# Substitutions in a minibinder against an Enterobacterales holin

Target, holin from Enterobacterales: MSLEFGEGLQALFFALVASGLSIWLRGLNSAINQLREEQARMRETFQLKADAVRDQEQIMSMLSDIKQSMERTTERIDRLISGTGGHG

Starting minibinder: SELEEAIQILSEIIPELEANAQNVQDKIEEFERKLAASSSSEDRARLKRNIFLHKKVRDQLRLGARLHKAFRRVLQRALAAEEAAQ

Structure prediction before any mutation:
Amino acid sequence: MSLEFGEGLQALFFALVASGLSIWLRGLNSAINQLREEQARMRETFQLKADAVRDQEQIMSMLSDIKQSMERTTERIDRLISGTGGHG
Amino acid sequence: SELEEAIQILSEIIPELEANAQNVQDKIEEFERKLAASSSSEDRARLKRNIFLHKKVRDQLRLGARLHKAFRRVLQRALAAEEAAQ
Repeated sequence: MSLEFGEGLQALFFALVASGLSIWLRGLNSAINQLREEQARMRETFQLKADAVRDQEQIMSMLSDIKQSMERTTERIDRLISGTGGHG
Repeated sequence: SELEEAIQILSEIIPELEANAQNVQDKIEEFERKLAASSSSEDRARLKRNIFLHKKVRDQLRLGARLHKAFRRVLQRALAAEEAAQ
């Protein structure tokens, strides 16, 4: 008897992927939030120049965009595991 | 196929993760230059914390890129095996 070589492994792999991505995304979100809090503290404590405020806003906007993209990516992978295909 | 779709999703996000990690790295280098020029104990402490927090974000983005690359490699092998069986 030959086992269906890829199907059981594929299901296990996708479950591990979804779990790992969720854990990783939580860690990314935590790191971004810690940075956001520090930047807010700096603005409250110091008279920042306009360039510094703009730089802070640009980096936080970039990080918000990548976090949102990653949330969407995780949802798409989760849908593939549950059998409800995703759209790109 | 589902494999092709997943590979496409991963291929789109990996360069985005790497570009964001590099943008954060550029800011770290800027802050490290400011730290090297700073003599105030209070300013140095704030710069070190700012650098530390940026490094945490950079490392998470780099880890994310590595994780997605590993997933893509496995899926590409699975796709190749599926196509060979057809």

All structures and binding effects here were computed rather than measured, and could be mistaken.

## N20D

In the starting design, N20 in the binder's first helix rested against target I66. With aspartate in its place, predicted affinity was raised.

D20 kept that contact and added a hydrogen bond to target S69, while binder L17 and F71 lost contact with target M70 and L21, respectively. The new bond may have helped, but asparagine can also bond to serine, so the explanation is incomplete. N20D was carried forward.

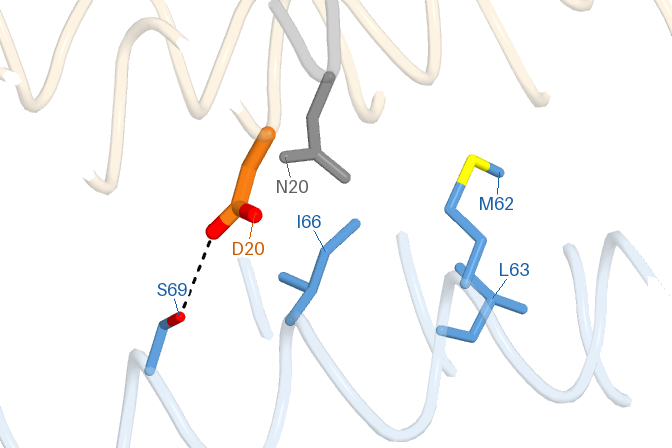
N20D near target M62, L63, I66 and S69, with the old side chain gray, the new one orange and target residues blue. These views use one predicted model apiece and draw its polar contacts as dashes; the discussion ignores those that don't recur across predictions.

## K27E

Binder K27, in helix 1, formed a salt bridge with target D55, hydrogen-bonded to Q58 and lay against M62. Reversing its charge seemed to do little to predicted binding.

E27 retained the contacts with target Q58 and M62, and binder R46 picked up a salt bridge to target D55, perhaps compensating for the one lost. The substitution was not kept.

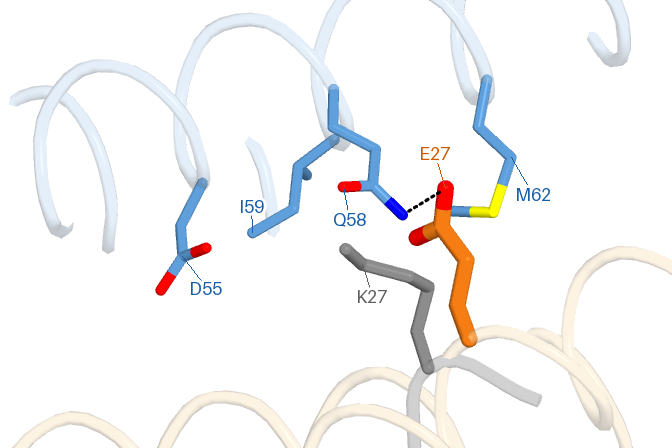
K27E with target D55, Q58, I59 and M62.

## Q60L+G64Y

In helix 2, binder Q60 sat against target G27 and L28 and made backbone hydrogen bonds with W24 and L28. Binder G64 only grazed target W24. The pair was likely a major setback, with far worse predicted binding than the best design so far.

The complex could not be modelled with confidence, leaving no new contacts to interpret. Leucine lacks glutamine's polar amide, and tyrosine may not fit where glycine allowed a close approach. Either could have been responsible, and both were dropped.

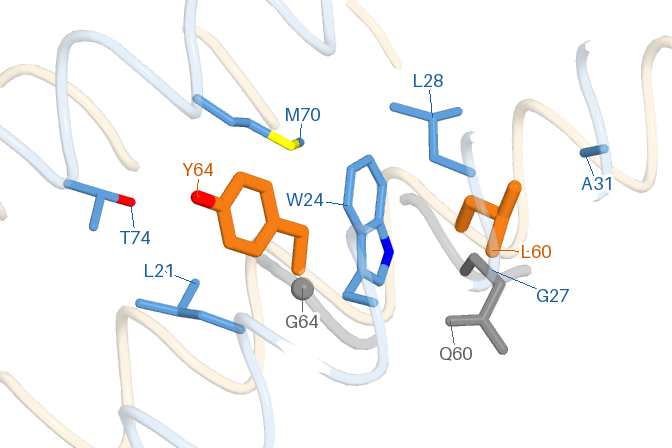
Q60L+G64Y with target residues including W24, G27 and L28.

## E2W+A6R

Near the start of helix 1, binder E2 touched target H87, and binder A6 touched target L80. By prediction, the double substitution probably made a better binder.

W2 lay against target Q10 and F14. R6 contacted target L80 and G83 and hydrogen-bonded to the backbone of both. Arginine suits the exposed carbonyls at a helix end, and tryptophan can cover an aromatic surface, so either may have contributed. Both were carried forward.

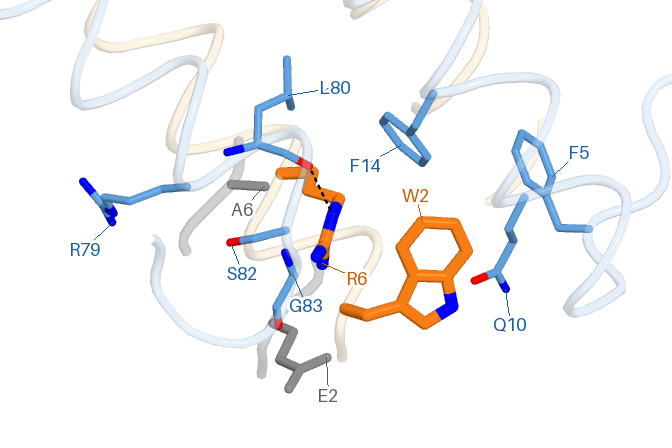
E2W+A6R with target residues including Q10, F14, L80 and G83.

## W2E+H54M

This design returned binder W2, which contacted target Q10 and F14, to glutamate. It also replaced H54 in helix 2, which touched target L35 and I59. The variant showed improved binding in the prediction.

E2 only brushed target G86, M54 settled against target M62, and binder N50 gained contact with target I59. Flexible, nonpolar methionine plausibly suited this hydrophobic patch better than histidine, although H54M was not tested alone. This became the best design so far, carrying A6R+N20D+H54M.

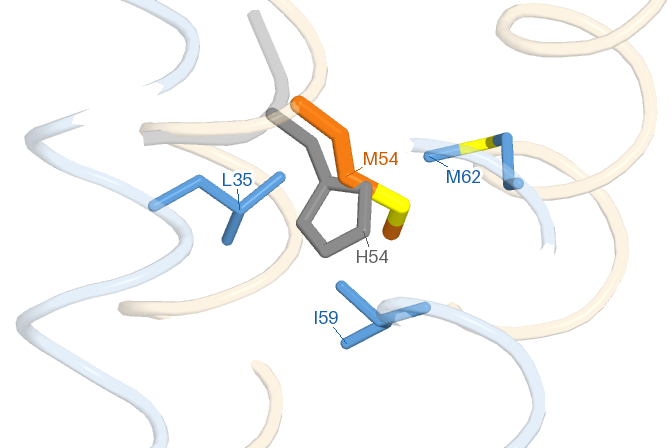
H54M with target L35, I59 and M62.

## E12R+R49I

Binder E12 in helix 1 formed a salt bridge with target R76, and binder R49 in helix 2 formed one with target E38. As a result of the two substitutions, predicted affinity was neither gained nor lost.

R12 hardly reached target R76, while I49 rested on target E38 and M42. The bridges may have been worth little, as is common near solvent, or the new nonpolar contact may have offset their loss. Neither substitution was kept.

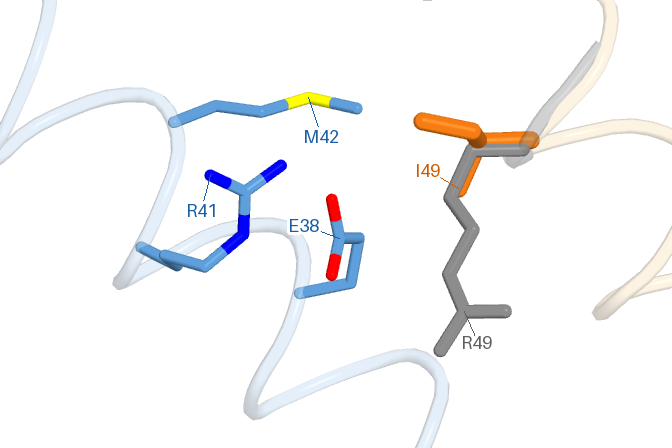
R49I with target E38, R41 and M42.

## E2Y

Binder E2 had only a glancing contact with target G86. With tyrosine there, computed affinity was neither raised nor lowered relative to the best design so far.

Y2 skimmed target Q10 and F14, presumably burying too little of its ring to matter. Glutamate stayed.

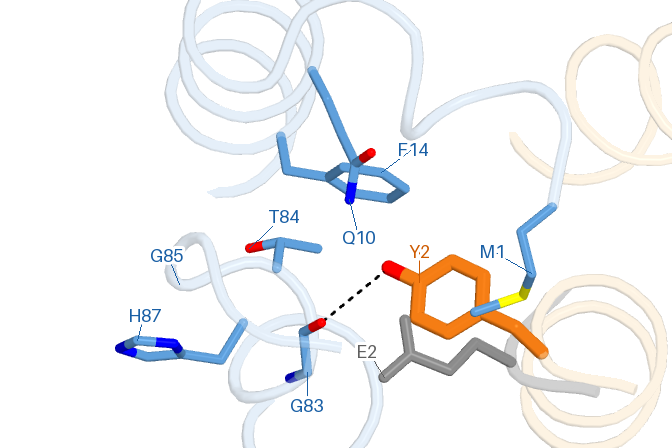
E2Y with target residues including Q10, F14 and H87.

## K27I

In the best design so far, binder K27 leaned on target M62. The change to isoleucine seemed to do nothing appreciable to modelled binding.

I27 touched target Q58 and M62, and binder E30 gained a hydrogen bond to target Q58. Lysine, glutamate and isoleucine all reached the same methionine, suggesting that their carbon atoms mattered more than their charge. K27 was retained.

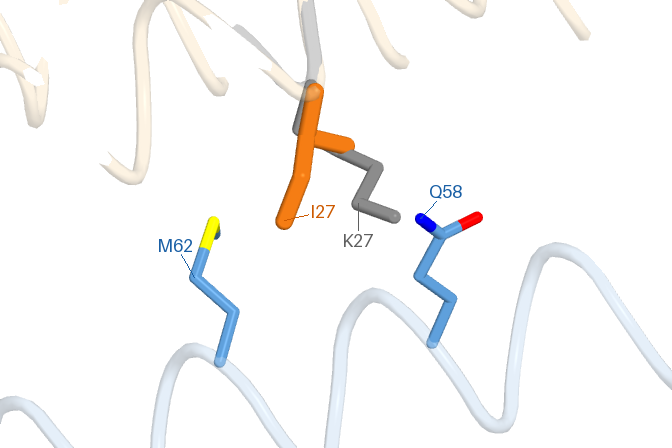
K27I with target Q58 and M62.

## E5R

Binder E5, early in helix 1, had no lasting contact with the target. Replacing it with arginine was predicted to be a wash.

R5 hydrogen-bonded to the backbone of target R79 and S82, and binder R6 also gained a bond to the backbone of target S82. These bonds may have only repaid the cost of displacing water and ordering long side chains. E5R was not adopted.

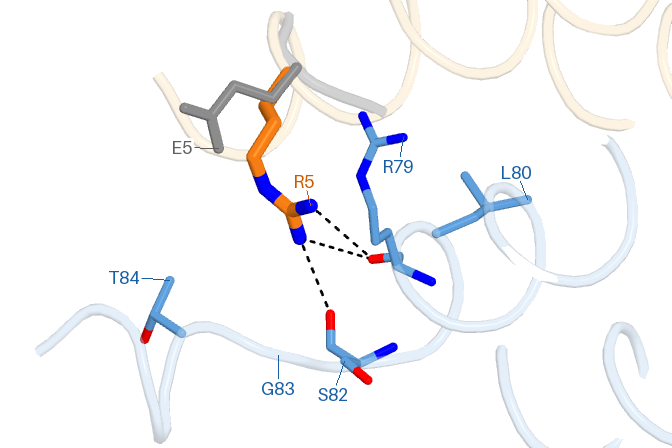
E5R with target R79, L80, S82, G83 and T84.

## N50Q+L63K

In helix 2, binder N50 hydrogen-bonded to target Q39 and touched I59, while binder L63 lay against target W24. The prediction marked the pair as probably neutral.

Q50 preserved both contacts, but K63 made little contact with target W24. Binder E30 and K34 gained hydrogen bonds to target Q58, and binder Q60 lost its bond to target L28. Small gains and losses may have cancelled, and the pair was set aside.

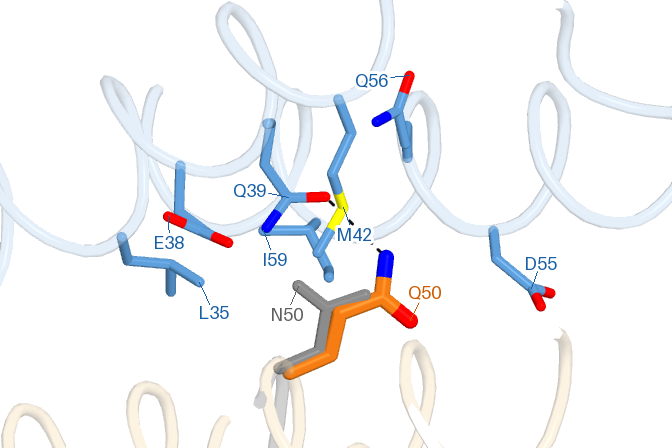
N50Q with target residues including Q39, M42 and I59.

## K34M+N50H

Binder K34, late in helix 1, formed a salt bridge with target D55, and binder N50 contacted target Q39 and I59. The variant showed greatly reduced binding in the prediction.

M34 lost the bridge and scarcely met target D55. H50 kept the contacts with target Q39 and I59 and added M42. Removing the aspartate's charged partner is one plausible cause and a poor fit of the rigid histidine ring is another, but this design could not separate them. Both were discarded.

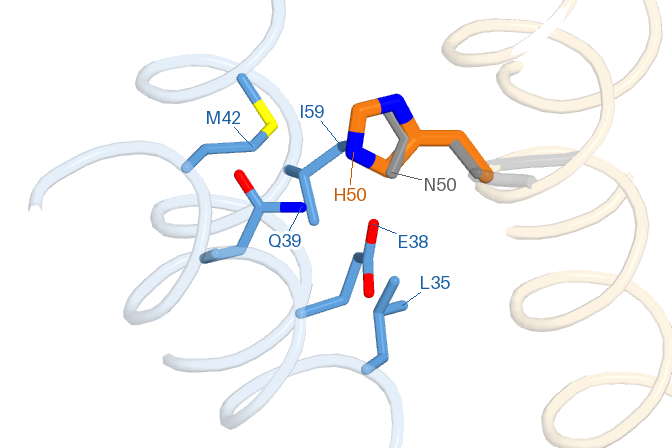
N50H with target L35, E38, Q39, M42 and I59.

## K34R+V57W

Binder K34 paired with target D55, and binder V57 in helix 2 nestled against target A31 and I32. As a result of these substitutions, a great deal of predicted affinity was lost.

R34 preserved the salt bridge. W57 spread across target L28, A31, L35, I59 and L63, but binder L10, I13 and M54 lost their respective contacts with target L80, R76 and M62. The bulky ring may have wedged the helices apart, though a cost from K34R cannot be excluded. Neither was kept.

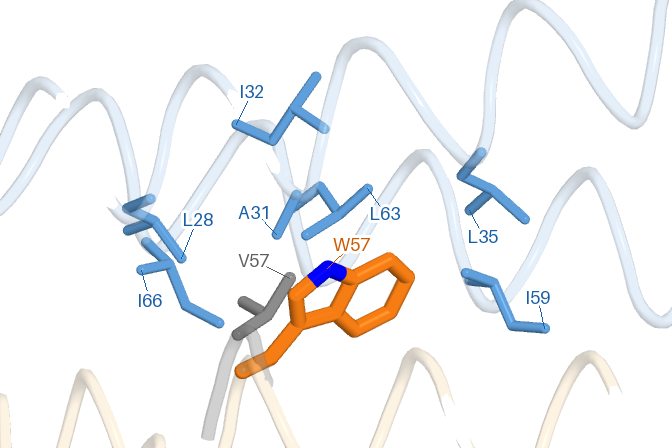
V57W with target residues including L28, A31, I32, L35 and I59.

## E5D+I9V

Both substitutions shortened helix 1 side chains: E5 had no stable partner, and I9 touched target R76, R79 and L80. Relative to the best design so far, expected affinity was about level.

D5 remained unengaged, V9 kept target R76 and L80, and binder E12 lost its salt bridge to target R76. Valine apparently preserved enough of the nonpolar contact. The design was not carried forward.

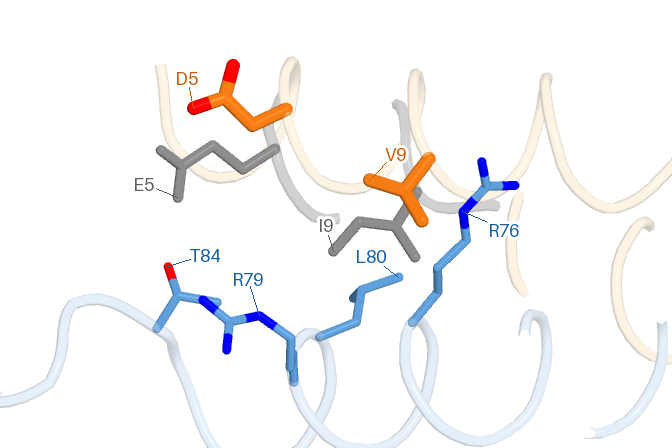
E5D+I9V with target R76, R79, L80 and T84.

## E2F+R49M

Binder E2 lay just within reach of target G86, and binder R49 was salt-bridged to target E38. Making both hydrophobic seemed to leave predicted binding where it was.

F2 met target F14, and M49 lay along target E38 and M42. As with isoleucine at binder position 49, nonpolar contact may have stood in for the charge pair. Neither substitution was retained.

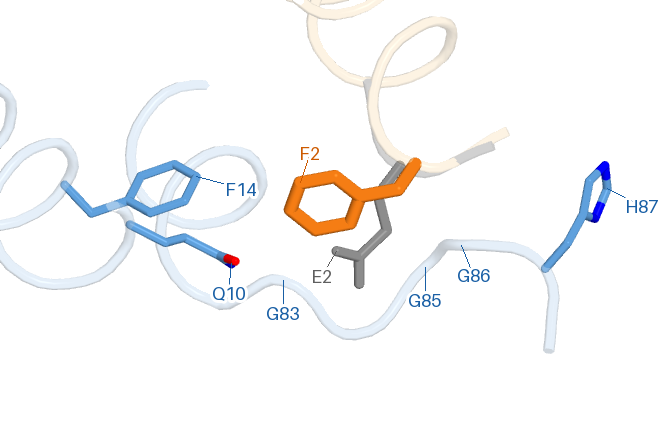
E2F with target residues including Q10, F14 and G86.

## D20N+K27N

Binder D20 touched target I66 and hydrogen-bonded to S69, while binder K27 touched target M62. Asparagine at both positions was likely a wash for predicted affinity.

N20 kept both contacts, and N27 held target M62 while bonding to Q58. Binder L61 lost contact with target I66. Reversing N20D thus carried no evident cost in this combination, which argues against a strict need for negative charge there. D20 and K27 stayed.

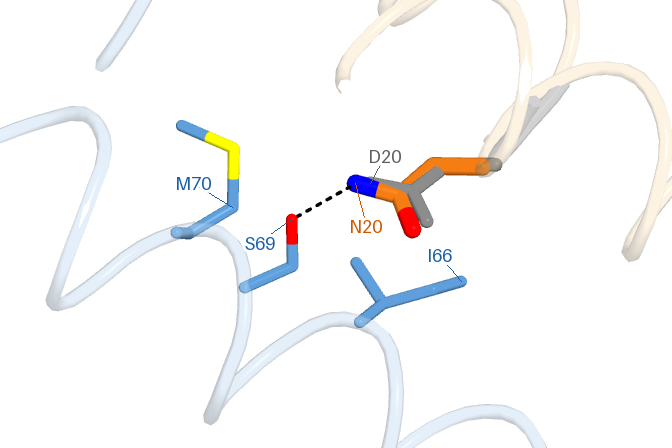
D20N with target I66, S69 and M70.

## E2F+N50Q

Binder E2 made marginal contact with target G86, and binder N50 engaged target Q39 and I59. Judged by computed binding, this was probably a neutral change.

F2 reached target Q10, F14 and T84. Q50 kept the bond to target Q39 and touched M42 and I59. The added contacts brought no clear benefit, perhaps because position 2 lay at the edge of the interface and glutamine largely repeated asparagine's role. The pair was not kept.

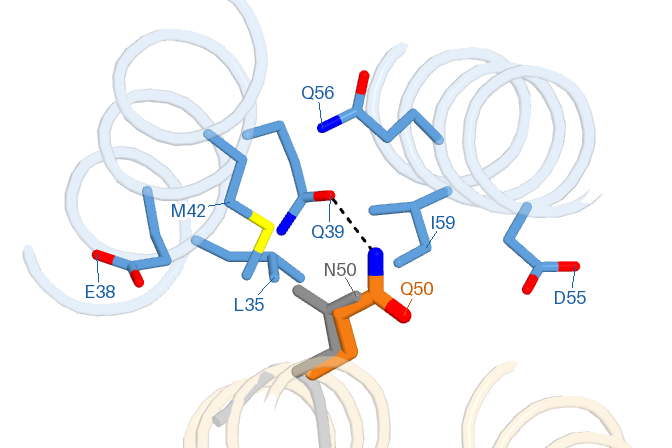
N50Q among target residues including Q39, M42 and I59.

## L10V+L53V

Binder L10 in helix 1 rested on target L80, and binder L53 in helix 2 spanned target Q34, L35 and E38. The double valine variant showed reduced binding in the model.

V10 still touched target L80, but V53 no longer reached target E38, and binder M54 gained contact with target L35. Valine is shorter than leucine and less favorable in a helix, so looser packing or less stable helices could explain the loss at either site. Both leucines were retained.

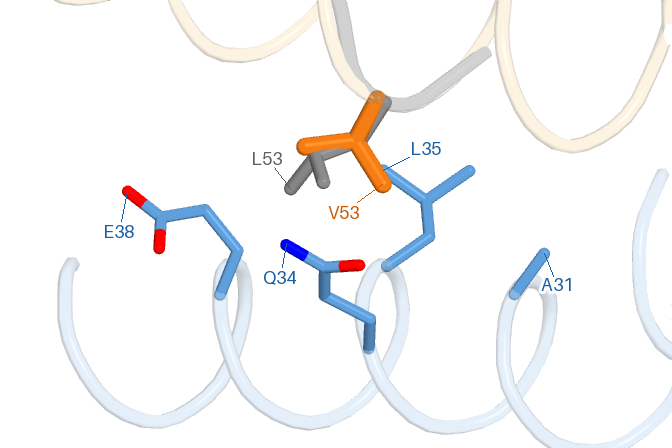
L53V with target A31, Q34, L35 and E38.

## E12D+L67Y

Binder E12 formed a salt bridge with target R76, and binder L67 in helix 2 lay against target W24. With these substitutions, predicted affinity was essentially neither gained nor lost.

D12 touched target R76 without the bridge, and Y67 moved to target G20 and L21, possibly trading one contact surface for a comparable one. Neither was adopted.

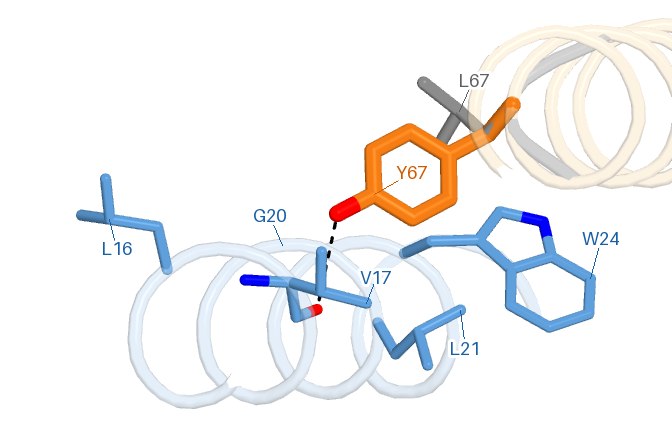
L67Y with target L16, V17, G20, L21 and W24.

## A6R+N20D+H54M

The best design overall carried these three substitutions. It was predicted to bind far better than the start, and its interface was modelled with confidence.

Final sequence: SELEERIQILSEIIPELEADAQNVQDKIEEFERKLAASSSSEDRARLKRNIFLMKKVRDQLRLGARLHKAFRRVLQRALAAEEAAQ

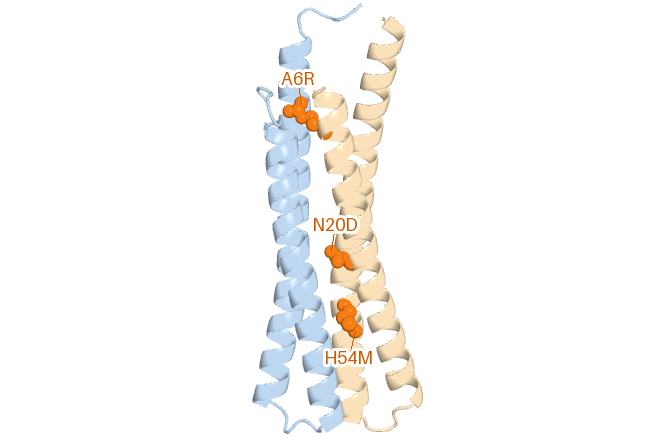
The final complex, with the target pale blue, the binder pale orange and the A6R, N20D and H54M side chains as orange spheres.

The predictions favored a closely fitted, mostly hydrophobic face on binder helix 2. L53, V57 and L61 followed the target helix from L28 to E38, and binder M54 met target M62. Binder L63, L67 and H68, with L17 from helix 1, surrounded target W24, while binder F71 and V74 covered target F13. On helix 1, aliphatic side chains at positions 9 and 10 met target L80.

Around this face, the favored designs had arginine at binder position 6 for the backbone of target L80, aspartate or asparagine at 20 for target S69, and lysine at 34 for target D55. They also had an amide at 50 for target Q39 and glutamine at 60 beside target G27 and L28. Binder positions 2, 5, 12, 27 and 49 tolerated varied side chains, and extra contacts there did not reliably help.

The predictions argued against tryptophan at 57, a large ring at 64 with leucine at 60, methionine at 34 with histidine at 50, and shortening L10 and L53 to valine. Each warning came from a double substitution, so the share of any single position remains uncertain.